# Designing an antibody Fv against an Anoxybacillus DUF5071 protein

The target is a DUF5071 domain-containing protein from Anoxybacillus: MELSEVKRLMKNLSWNMPQEVQLSAIRELTTIDDEYTPLLIQDTEKHCWENAVKVLNKIGYPRNRLAIPCLIELMQDMNWPGVPTAIEILKSIDKSVIVPHIEASLIKAAEDDDRMWIGGIQRLIDILQISESDFHDKEVYKLLKLSDW

The starting Fv, numbered sequentially along each chain (H: heavy, L: light, target residues unprefixed): VH: EVQLVESGGGLVQPGGSLRLSCAASGFTLRWHNMNWVRQAPGKGLEWVGEIEMLVFGGTTHYAESVKGRFTISRDDSKNSLYLQMNSLKTEDTAVYYCARLGKWFSINKDKPMPPQPWGQGTTVTVSS VL: DIVMTQTPLSLSVTPGQPASISCKSSQSHPLAPDPGYRNWVLQKPGQSPQRLIYEGSKRDSGVPDRFSGSGSGTDFTLKISRVEAEDVGVYYCMQNVELPTFGQGTKLEIK

Computed backbone of the complex, before any changes:
């Protein structure tokens, strides 16, 4: 599937589209190449994200592996569309795959002074039962202290 | 203030070796991939190589022109980046910059991009 | 490697007139379907390089609004709506979707 077709179908993920159009887009987008999976969130808006995360869930691991950073970015606001399904996806993936991405996202959140995202990552870590001993770099774990919570 | 300061440049003969240092201040080096970029006299910018942060294994990548001769290392406890240059050639003559060229992408389009600091450069001259 | 090709390589502009610099990448990359992974860097005389435009169209802090970036796919453009004396220097396009690569540079001079 060419990129122009992928972008056309992504517009149809909007909750403003007729439901039949949304469901058709979800089905068709499950066939995209793995390298396009991050675009479902990166190149769309909030009104597409619930359906975008449904596509990622239907695609499944390991095909959706490139979108893992985007799923963790949704933790910037736990009220954002797609967050519950994003957490379900992340729970289904082995911790050893997820932890490096959590570490990278936590560094990014600290660099951005995004204390709400740090708080969301803390909630995610608790849900996934990830502890300090699971972290590759223990200095990154200390960044959780910067949370607003 | 976010700052990078290179040092260790100088005059060296072809076949010689030189070690460059880059001292970071105002940010924690451990949290970033770091790059070396060079600029030959009167020429454009040329990427030399990158070292990734520990969470990505600290992996190094090099431009083909320097592969096997140059080695990037970091000492995160000293907030410092290094470039070891061996088997130097006259075409390695350049100003060498360390830089934070990190990719920036956010699904939150309202976030400002963090700084991408460059150092002031240190001059390496390879000549007989 | 992705090769970045700039045109023109030299540009001489009367103050107050517009300027346009084009950049073309040697290949399309799926994760960079938008200009969001493309940057413009300015090196003023005697200075280190500095970021000007990131994500294809976003201005870095302190960059005047007379600078704008646009484009899609393999082609993108930096425009200066009215060139000022302080805009002299060498402009580089850069990509870092894969290993970073730079265009050849465009030297901007005042006529």
């Amino acid at each position: 599937m060419e990129l122009s077709e992928v972008k056309r179908l992504m517009k149809n993920l909007s909750w403003n589209m007729p439901q039949e159009v949304q469901l058709s887009a979800i089905r068709e987008l499950t066939t995209i190449d793995d390298e396009y999976t991050p675009l479902l969130i990166q190149d769309t808006e909030k009104h597409c994200w619930e359906n975008a995360v449904k596509v990622l869930n239907k695609i499944g691991y390991p095909r959706n592996r490139l979108a893992i950073p985007c799923l963790i970015e949704l933790m910037q606001d736990m009220n954002w569309p797609g967050v519950p399904t994003a957490i379900e996806i992340l729970k289904s993936i082995d911790k050893s795959v997820i932890v490096p991405h959590i570490e990278a996202s936590l560094i990014k959140a600290a660099e951005d002074d995004d204390r709400m995202w740090i708080g969301g990552i803390q909630r995610l870590i608790d849900i996934l039962q990830i502890s300090e001993s699971d972290f590759h770099d223990k200095e990154v774990y200390k960044l959780l202290k910067l949370s607003d919570w | 203030e976010v700052q990078l300061v290179e040092s260790g440049g100088g005059l060296v003969q072809p076949g010689g070796s030189l070690r460059l240092s880059c001292a970071a201040s105002g940010f924690t080096l451990r949290w970033h991939n770091m790059n070396w970029v060079r600029q030959a006299p009167g020429k454009g910018l040329e990427w030399v190589g990158e070292i990734e942060m520990l969470v990505f294994g600290g992996t190094t990548h090099y431009a083909e022109s320097v592969k096997g001769r140059f080695t990037i290392s970091r000492d995160d406890s000293k907030n410092s980046l290094y470039l070891q240059m061996n088997s130097l050639k006259t075409e390695d003559t350049a100003v060498y910059y360390c830089a934070r060229l990190g990719k920036w992408f956010s699904i939150n389009k309202d976030k400002p991009m963090p700084p991408q600091p460059w150092g002031q450069g240190t001059t390496v001259t390879v000549s007989s | 490697d992705i090769v970045m090709t700039q045109t023109p390589l030299s540009l001489s502009v009367t103050p107050g007139q517009p300027a346009s610099i084009s950049c073309k990448s040697s290949q399309s990359h799926p994760l960079a379907p938008d200009p969001g992974y493309r940057n413009w860097v300015l090196q003023k005389p005697g200075q280190s390089p500095q970021r000007l435009i990131y994500e294809g169209s976003k201005r870095d802090s302190g960059v005047p609004d007379r600078f704008s970036g646009s484009g899609s796919g393999t082609d993108f453009t930096l425009k200066i709506s009215r060139v000022e004396a302080e805009d002299v220097g060498v402009y580089y396009c850069m990509q870092n979707v894969e290993l970073p690569t730079f265009g050849q540079g465009t030297k901007l001079e005042i006529k």

All structures and binding changes here are a computational model's predictions, not laboratory observations.

## Step 1: H:I107->Y

In CDR-H3, H:I107 nestles among the target's I41, W49, E73, L74 and W80, with a backbone hydrogen bond to E73. Would the Fv bind better or worse after H:I107->Y?

Much worse, by prediction, so the starting design remains the parent, the best so far on which each step builds. The variant cannot be placed reliably on the target. A long, rigid tyrosine probably overfills this largely hydrophobic pocket.

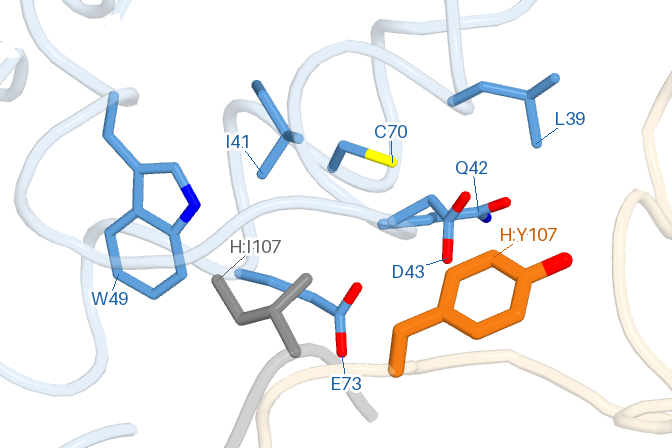
H:I107->Y laid onto the parent's pose near I41, W49 and E73, with the old side chain gray, the new one orange and target residues blue. These views use one predicted model apiece and draw its polar contacts as dashes; only those that persist from model to model count as bonds in the text.

## Step 2: H:H32->Q

H:H32, in CDR-H1, rests against the target's E111. I'm worried H:H32->Q might wreck binding. Should I be?

No, it is predicted to enhance binding greatly, and this variant becomes the parent. The glutamine only grazes target I107 and E111, but H:W31 gains a hydrogen bond to D137, H:M53 meets A104 and H:F56 reaches P100, while H:R30 leaves E139. Replacing a rigid ring with a flexible side chain may let the surrounding loops settle better.

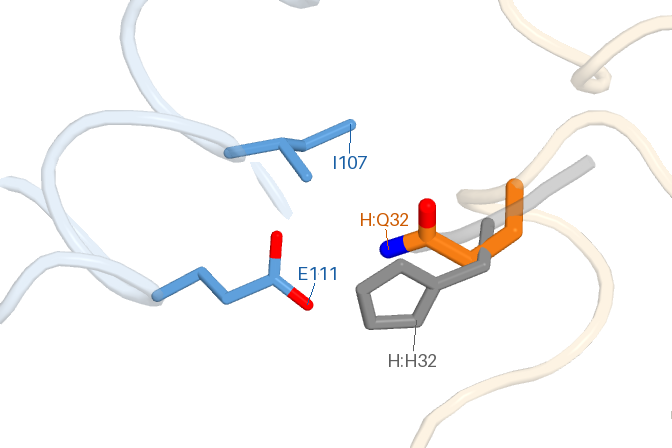
H:H32->Q beside target I107 and E111.

## Step 3: H:W31->L and H:P112->L

H:W31 covers target I107, E139, V140 and L143 and hydrogen-bonds to D137, while H:P112 in CDR-H3 just brushes D112. Would dropping H:W31->L with H:P112->L from my panel mean missing a better binder?

No, drop it; predicted binding declines steeply, and the parent stays. No dependable bound structure emerges. Leucine lacks the indole's breadth and hydrogen-bond donor, and losing proline may loosen CDR-H3, but the effects cannot be separated.

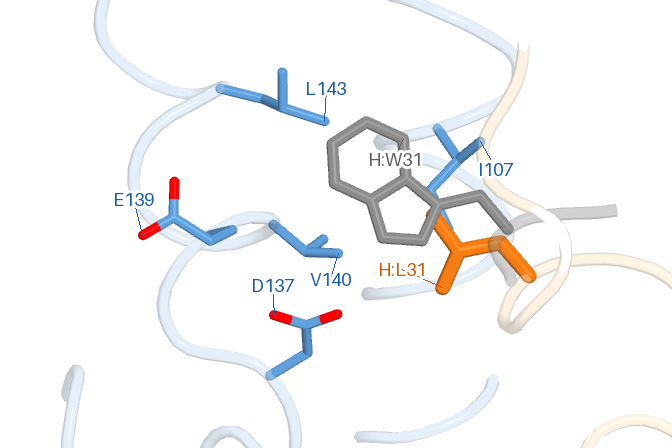
H:W31->L among target I107, D137, E139, V140 and L143.

## Step 4: H:F56->W

H:F56, in CDR-H2, lies across the target's P100, H101 and A104. What impact does H:F56->W have on binding strength?

Computed binding strength decreases sharply, so phenylalanine stays. Tryptophan keeps only A104, and the Fv shifts: H:M53 and H:V55 trade their partners for target I107, and H:W31 loses its bond to D137. The larger ring probably cannot fit this helical surface without displacing its neighbours.

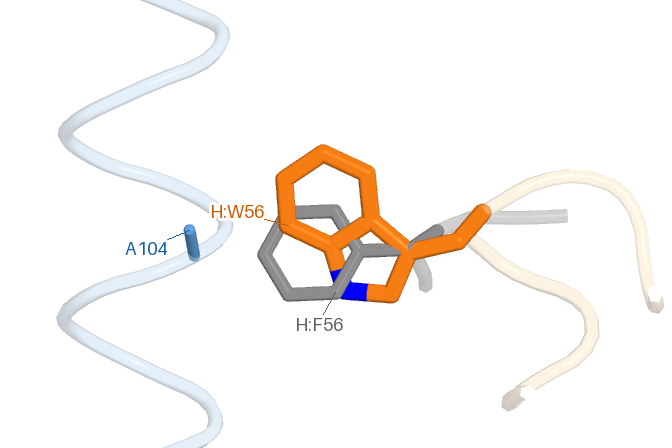
H:F56->W beside target A104, with the parent laid onto the new pose.

## Step 5: H:F105->W and L:S28->G

H:F105 in CDR-H3 leans on the target's Q42, while L:S28 in CDR-L1 has no lasting contact. Would ordering H:F105->W with L:S28->G give me a better binder than I have now?

No, a far worse one is predicted, and neither mutation is kept. The tryptophan adds C70 and E73 to Q42, the glycine stays unengaged, and H:W104 loses E73, S105 and W117. These contacts do not settle the cause; crowding in CDR-H3 or a floppier CDR-L1 could contribute.

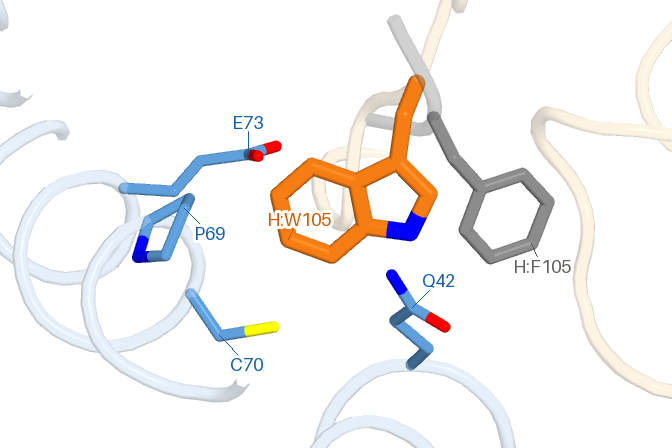
H:F105->W near target Q42, P69, C70 and E73.

## Step 6: H:F105->P

With H:F105 still against Q42 in the parent, what would you expect H:F105->P to do to binding, if anything?

Probably nothing: predicted binding is about the same, and the parent is retained. Proline merely skims Q42 and E73, suggesting that an aromatic ring is dispensable here. H:W104 gains P69 and again loses E73, S105 and W117, so those losses alone are unlikely to explain step 5.

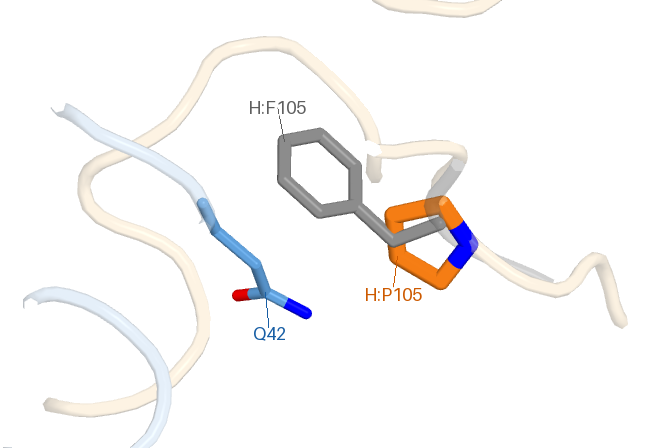
H:F105->P beside target Q42.

## Step 7: H:R30->K and H:Q32->R

In CDR-H1, H:R30 forms a salt bridge with D137, and H:Q32 lightly touches target I107 and E111. Is binding better or worse after H:R30->K with H:Q32->R?

Far worse, according to the model, so both are discarded. There is no trustworthy pose to inspect. The shorter lysine might miss D137, or arginine might crowd the space glutamine occupies, despite the negative charge on E111.

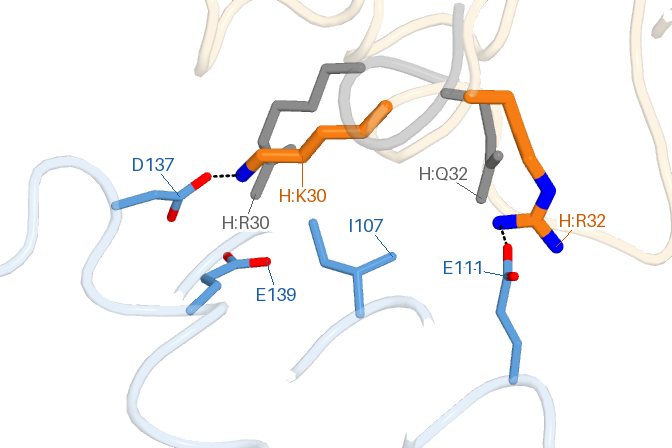
H:R30->K and H:Q32->R near target I107, E111, D137 and E139.

## Step 8: H:F105->H and H:N108->T

Within CDR-H3, H:F105 contacts Q42 and H:N108 hydrogen-bonds to Q76. Should I worry that H:F105->H with H:N108->T might ruin binding?

Yes, binding is predicted to worsen greatly, and the parent stands. The model finds no convincing placement, leaving the cause open. Histidine is more polar than phenylalanine, and beta-branched threonine could distort the backbone beside H:I107.

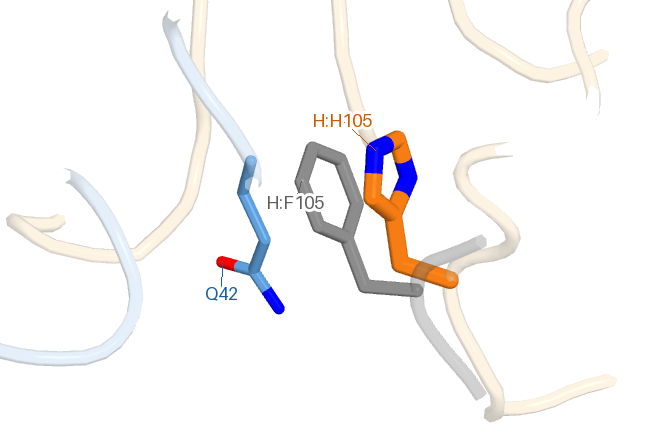
H:F105->H beside target Q42.

## Step 9: H:I107->M

H:I107 now touches I41, Q42, W49, E73, L74 and W80, its backbone still bonded to E73. If I skip H:I107->M, am I missing a better binder?

No, modelled binding falls a long way, so isoleucine remains. Methionine retains I41, W49, E73 and W80 but gives up Q42, L74 and the backbone bond. Together with the tyrosine result, this suggests that the pocket needs isoleucine's compact, branched shape as well as its hydrophobicity.

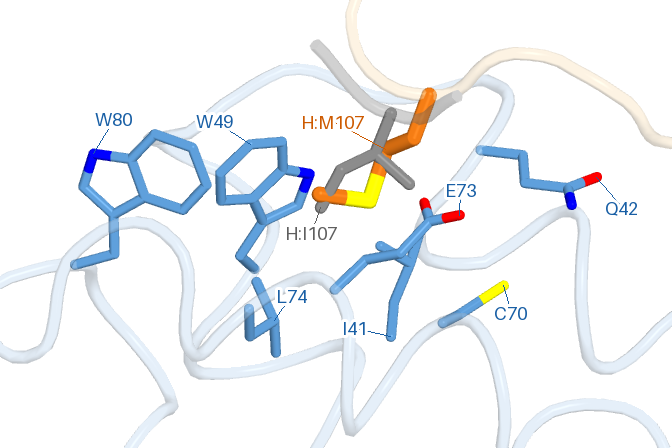
H:I107->M among target I41, Q42, W49, E73, L74 and W80.

## Step 10: H:F105->H and H:K109->Y

H:F105 sits against Q42, and H:K109, further along CDR-H3, hydrogen-bonds to that residue's backbone. How does H:F105->H with H:K109->Y affect binding strength?

Predicted strength drops heavily, and the parent is unchanged. Neither new side chain holds a steady contact, and H:W104 slips off S105. Losing the grip on Q42 is a plausible cause. H:F105->H also appears in step 8, but without a test of it alone its share is unknown.

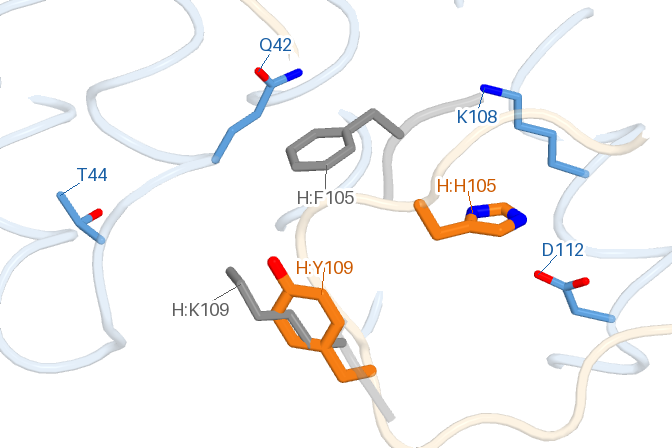
H:F105->H and H:K109->Y near target Q42, T44, K108 and D112.

## Step 11: H:W104->Y and L:D34->H

H:W104 in CDR-H3 spans E73, A104, S105, K108 and W117, while L:D34 in CDR-L1 forms a salt bridge with K7. Would ordering H:W104->Y with L:D34->H get me a better binder?

Yes, a better one is predicted, and it becomes the parent. The tyrosine keeps K108 and hydrogen-bonds to D112. The histidine exchanges the salt bridge for packing against L3, L39 and D43 and a hydrogen bond to D43. Nearby, L:P30 gains a backbone hydrogen bond to Y36 and L:L31 settles against that ring, though H:N108 loses its bond to Q76. Better-placed polar groups and closer light-chain packing may explain the gain, but neither mutation can be credited alone.

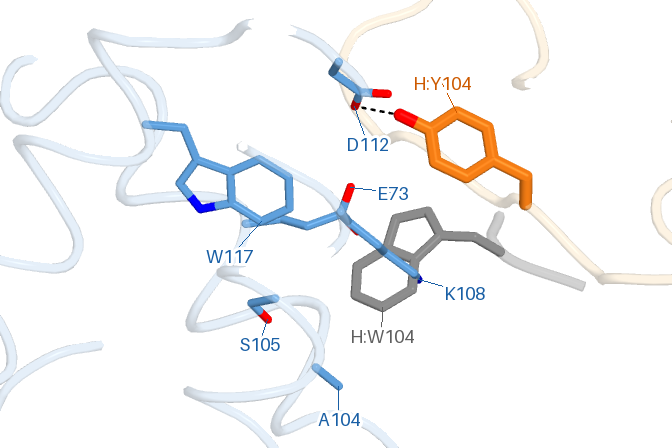
H:W104->Y among target E73, A104, S105, K108, D112 and W117.

## Step 12: H:P115->A

H:P115, late in CDR-H3, makes no persistent contact with the target. What, if anything, would you expect from H:P115->A?

Probably nothing; computed binding is similar, and the parent keeps its proline. Alanine does not engage the target either, and the loop apparently holds its shape without this ring.

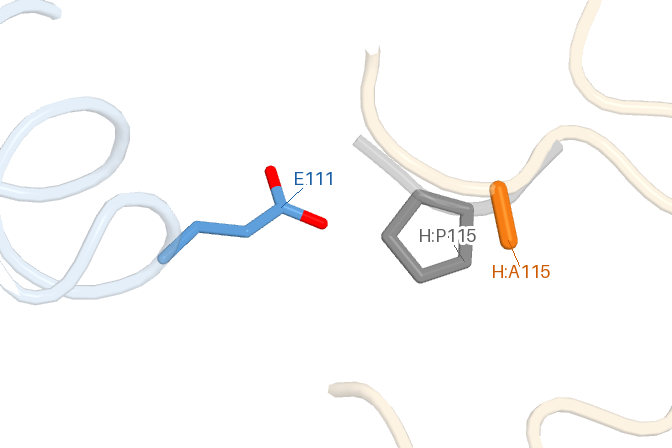
H:P115->A shown with target E111.

## Step 13: H:W31->Y

H:W31 still covers target I107, E139, V140 and L143 and bonds to D137. Would the Fv bind better or worse after H:W31->Y?

Worse, the prediction suggests, so tryptophan stays. Tyrosine holds only target I107 and V140. Elsewhere, H:N108 regains Q76 and L:P33 loses the target's L3. As step 3 hints, this patch seems to suit a broad indole that can also donate a hydrogen bond to D137.

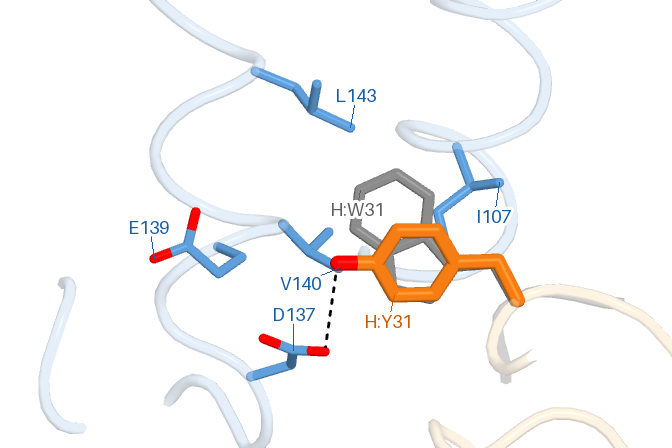
H:W31->Y among target I107, D137, E139, V140 and L143.

## Step 14: H:F56->V

H:F56 continues to rest on P100, H101 and A104. Should I fear for binding with H:F56->V?

Yes, it is expected to weaken severely, and the mutation is left behind. Valine makes no stable contact; H:W31 also loses its D137 bond, H:M53 leaves A104 and L:P33 leaves target L3. With valine seemingly too short and tryptophan too bulky, phenylalanine looks well sized for this surface.

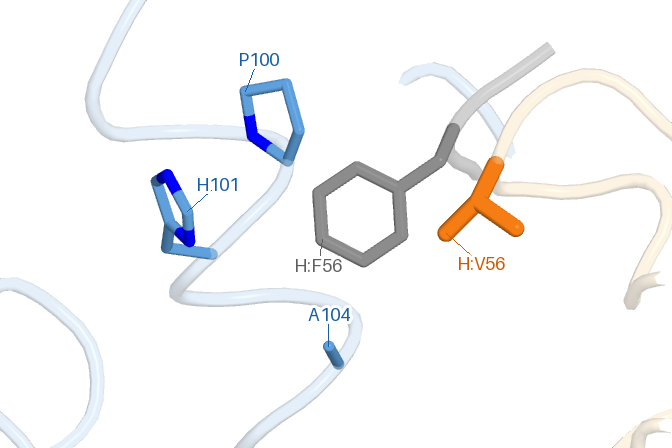
H:F56->V near target P100, H101 and A104.

## Step 15: H:V55->I and L:H29->L

H:V55 in CDR-H2 touches E103, and L:H29 in CDR-L1 touches E35. I'm tempted to leave out H:V55->I with L:H29->L. Would I miss a better binder?

No, predicted binding is much weaker, and the parent is kept. Isoleucine retains E103, but leucine lets go of E35. H:N108 gains W80, while H:W31 loses its D137 bond, H:M53 loses A104 and H:F56 loses P100. Extra bulk in CDR-H2, the loss of a polar partner for E35, or both could be responsible.

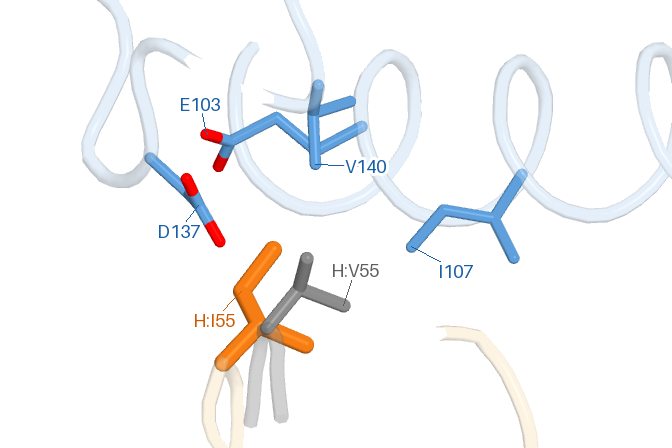
H:V55->I near target E103, I107, D137 and V140, with the parent laid onto the new pose.

## The final design: H:H32->Q, H:W104->Y and L:D34->H

The best design overall has a confidently modelled interface and is predicted to bind far better than the start: VH: EVQLVESGGGLVQPGGSLRLSCAASGFTLRWQNMNWVRQAPGKGLEWVGEIEMLVFGGTTHYAESVKGRFTISRDDSKNSLYLQMNSLKTEDTAVYYCARLGKYFSINKDKPMPPQPWGQGTTVTVSS VL: DIVMTQTPLSLSVTPGQPASISCKSSQSHPLAPHPGYRNWVLQKPGQSPQRLIYEGSKRDSGVPDRFSGSGSGTDFTLKISRVEAEDVGVYYCMQNVELPTFGQGTKLEIK

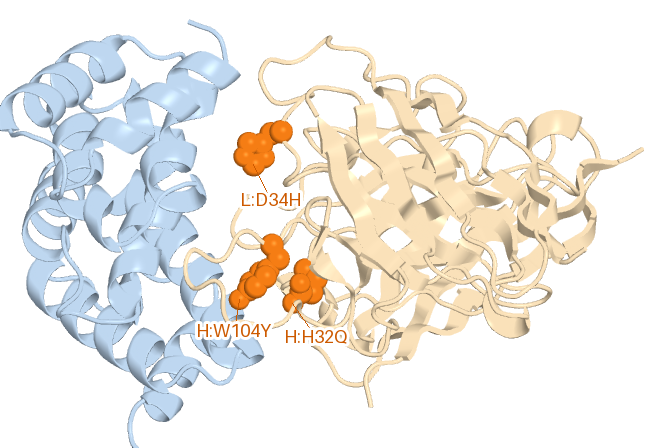
The whole final complex, with the target pale blue, the binder pale orange and side chains that differ from the start as orange spheres.

## What does this target want from a binder?

The predictions favor closely fitted hydrophobic anchors: branched H:I107 in the pocket lined by I41, W49, L74 and W80, the indole of H:W31 by V140, L143 and D137, and the phenyl ring of H:F56 over P100, H101 and A104. Next to H:W31, they strongly prefer glutamine to histidine at H:32.

Around these anchors, the best model meets acidic residues with positive charges, pairing H:R30 with D137, H:R100 with E111, and H:K111 with D112 and D114, while H:K109 holds the Q42 backbone. None of these is tested alone. The hydrogen-bonding rings H:Y104 and L:H34 are favored as a pair.

Proline at H:105 and alanine at H:115 appear tolerated without benefit. The predictions argue against enlarging, shrinking or reshaping the anchors, even through conservative swaps, and against assuming that a side chain touching more of the target makes a better binder.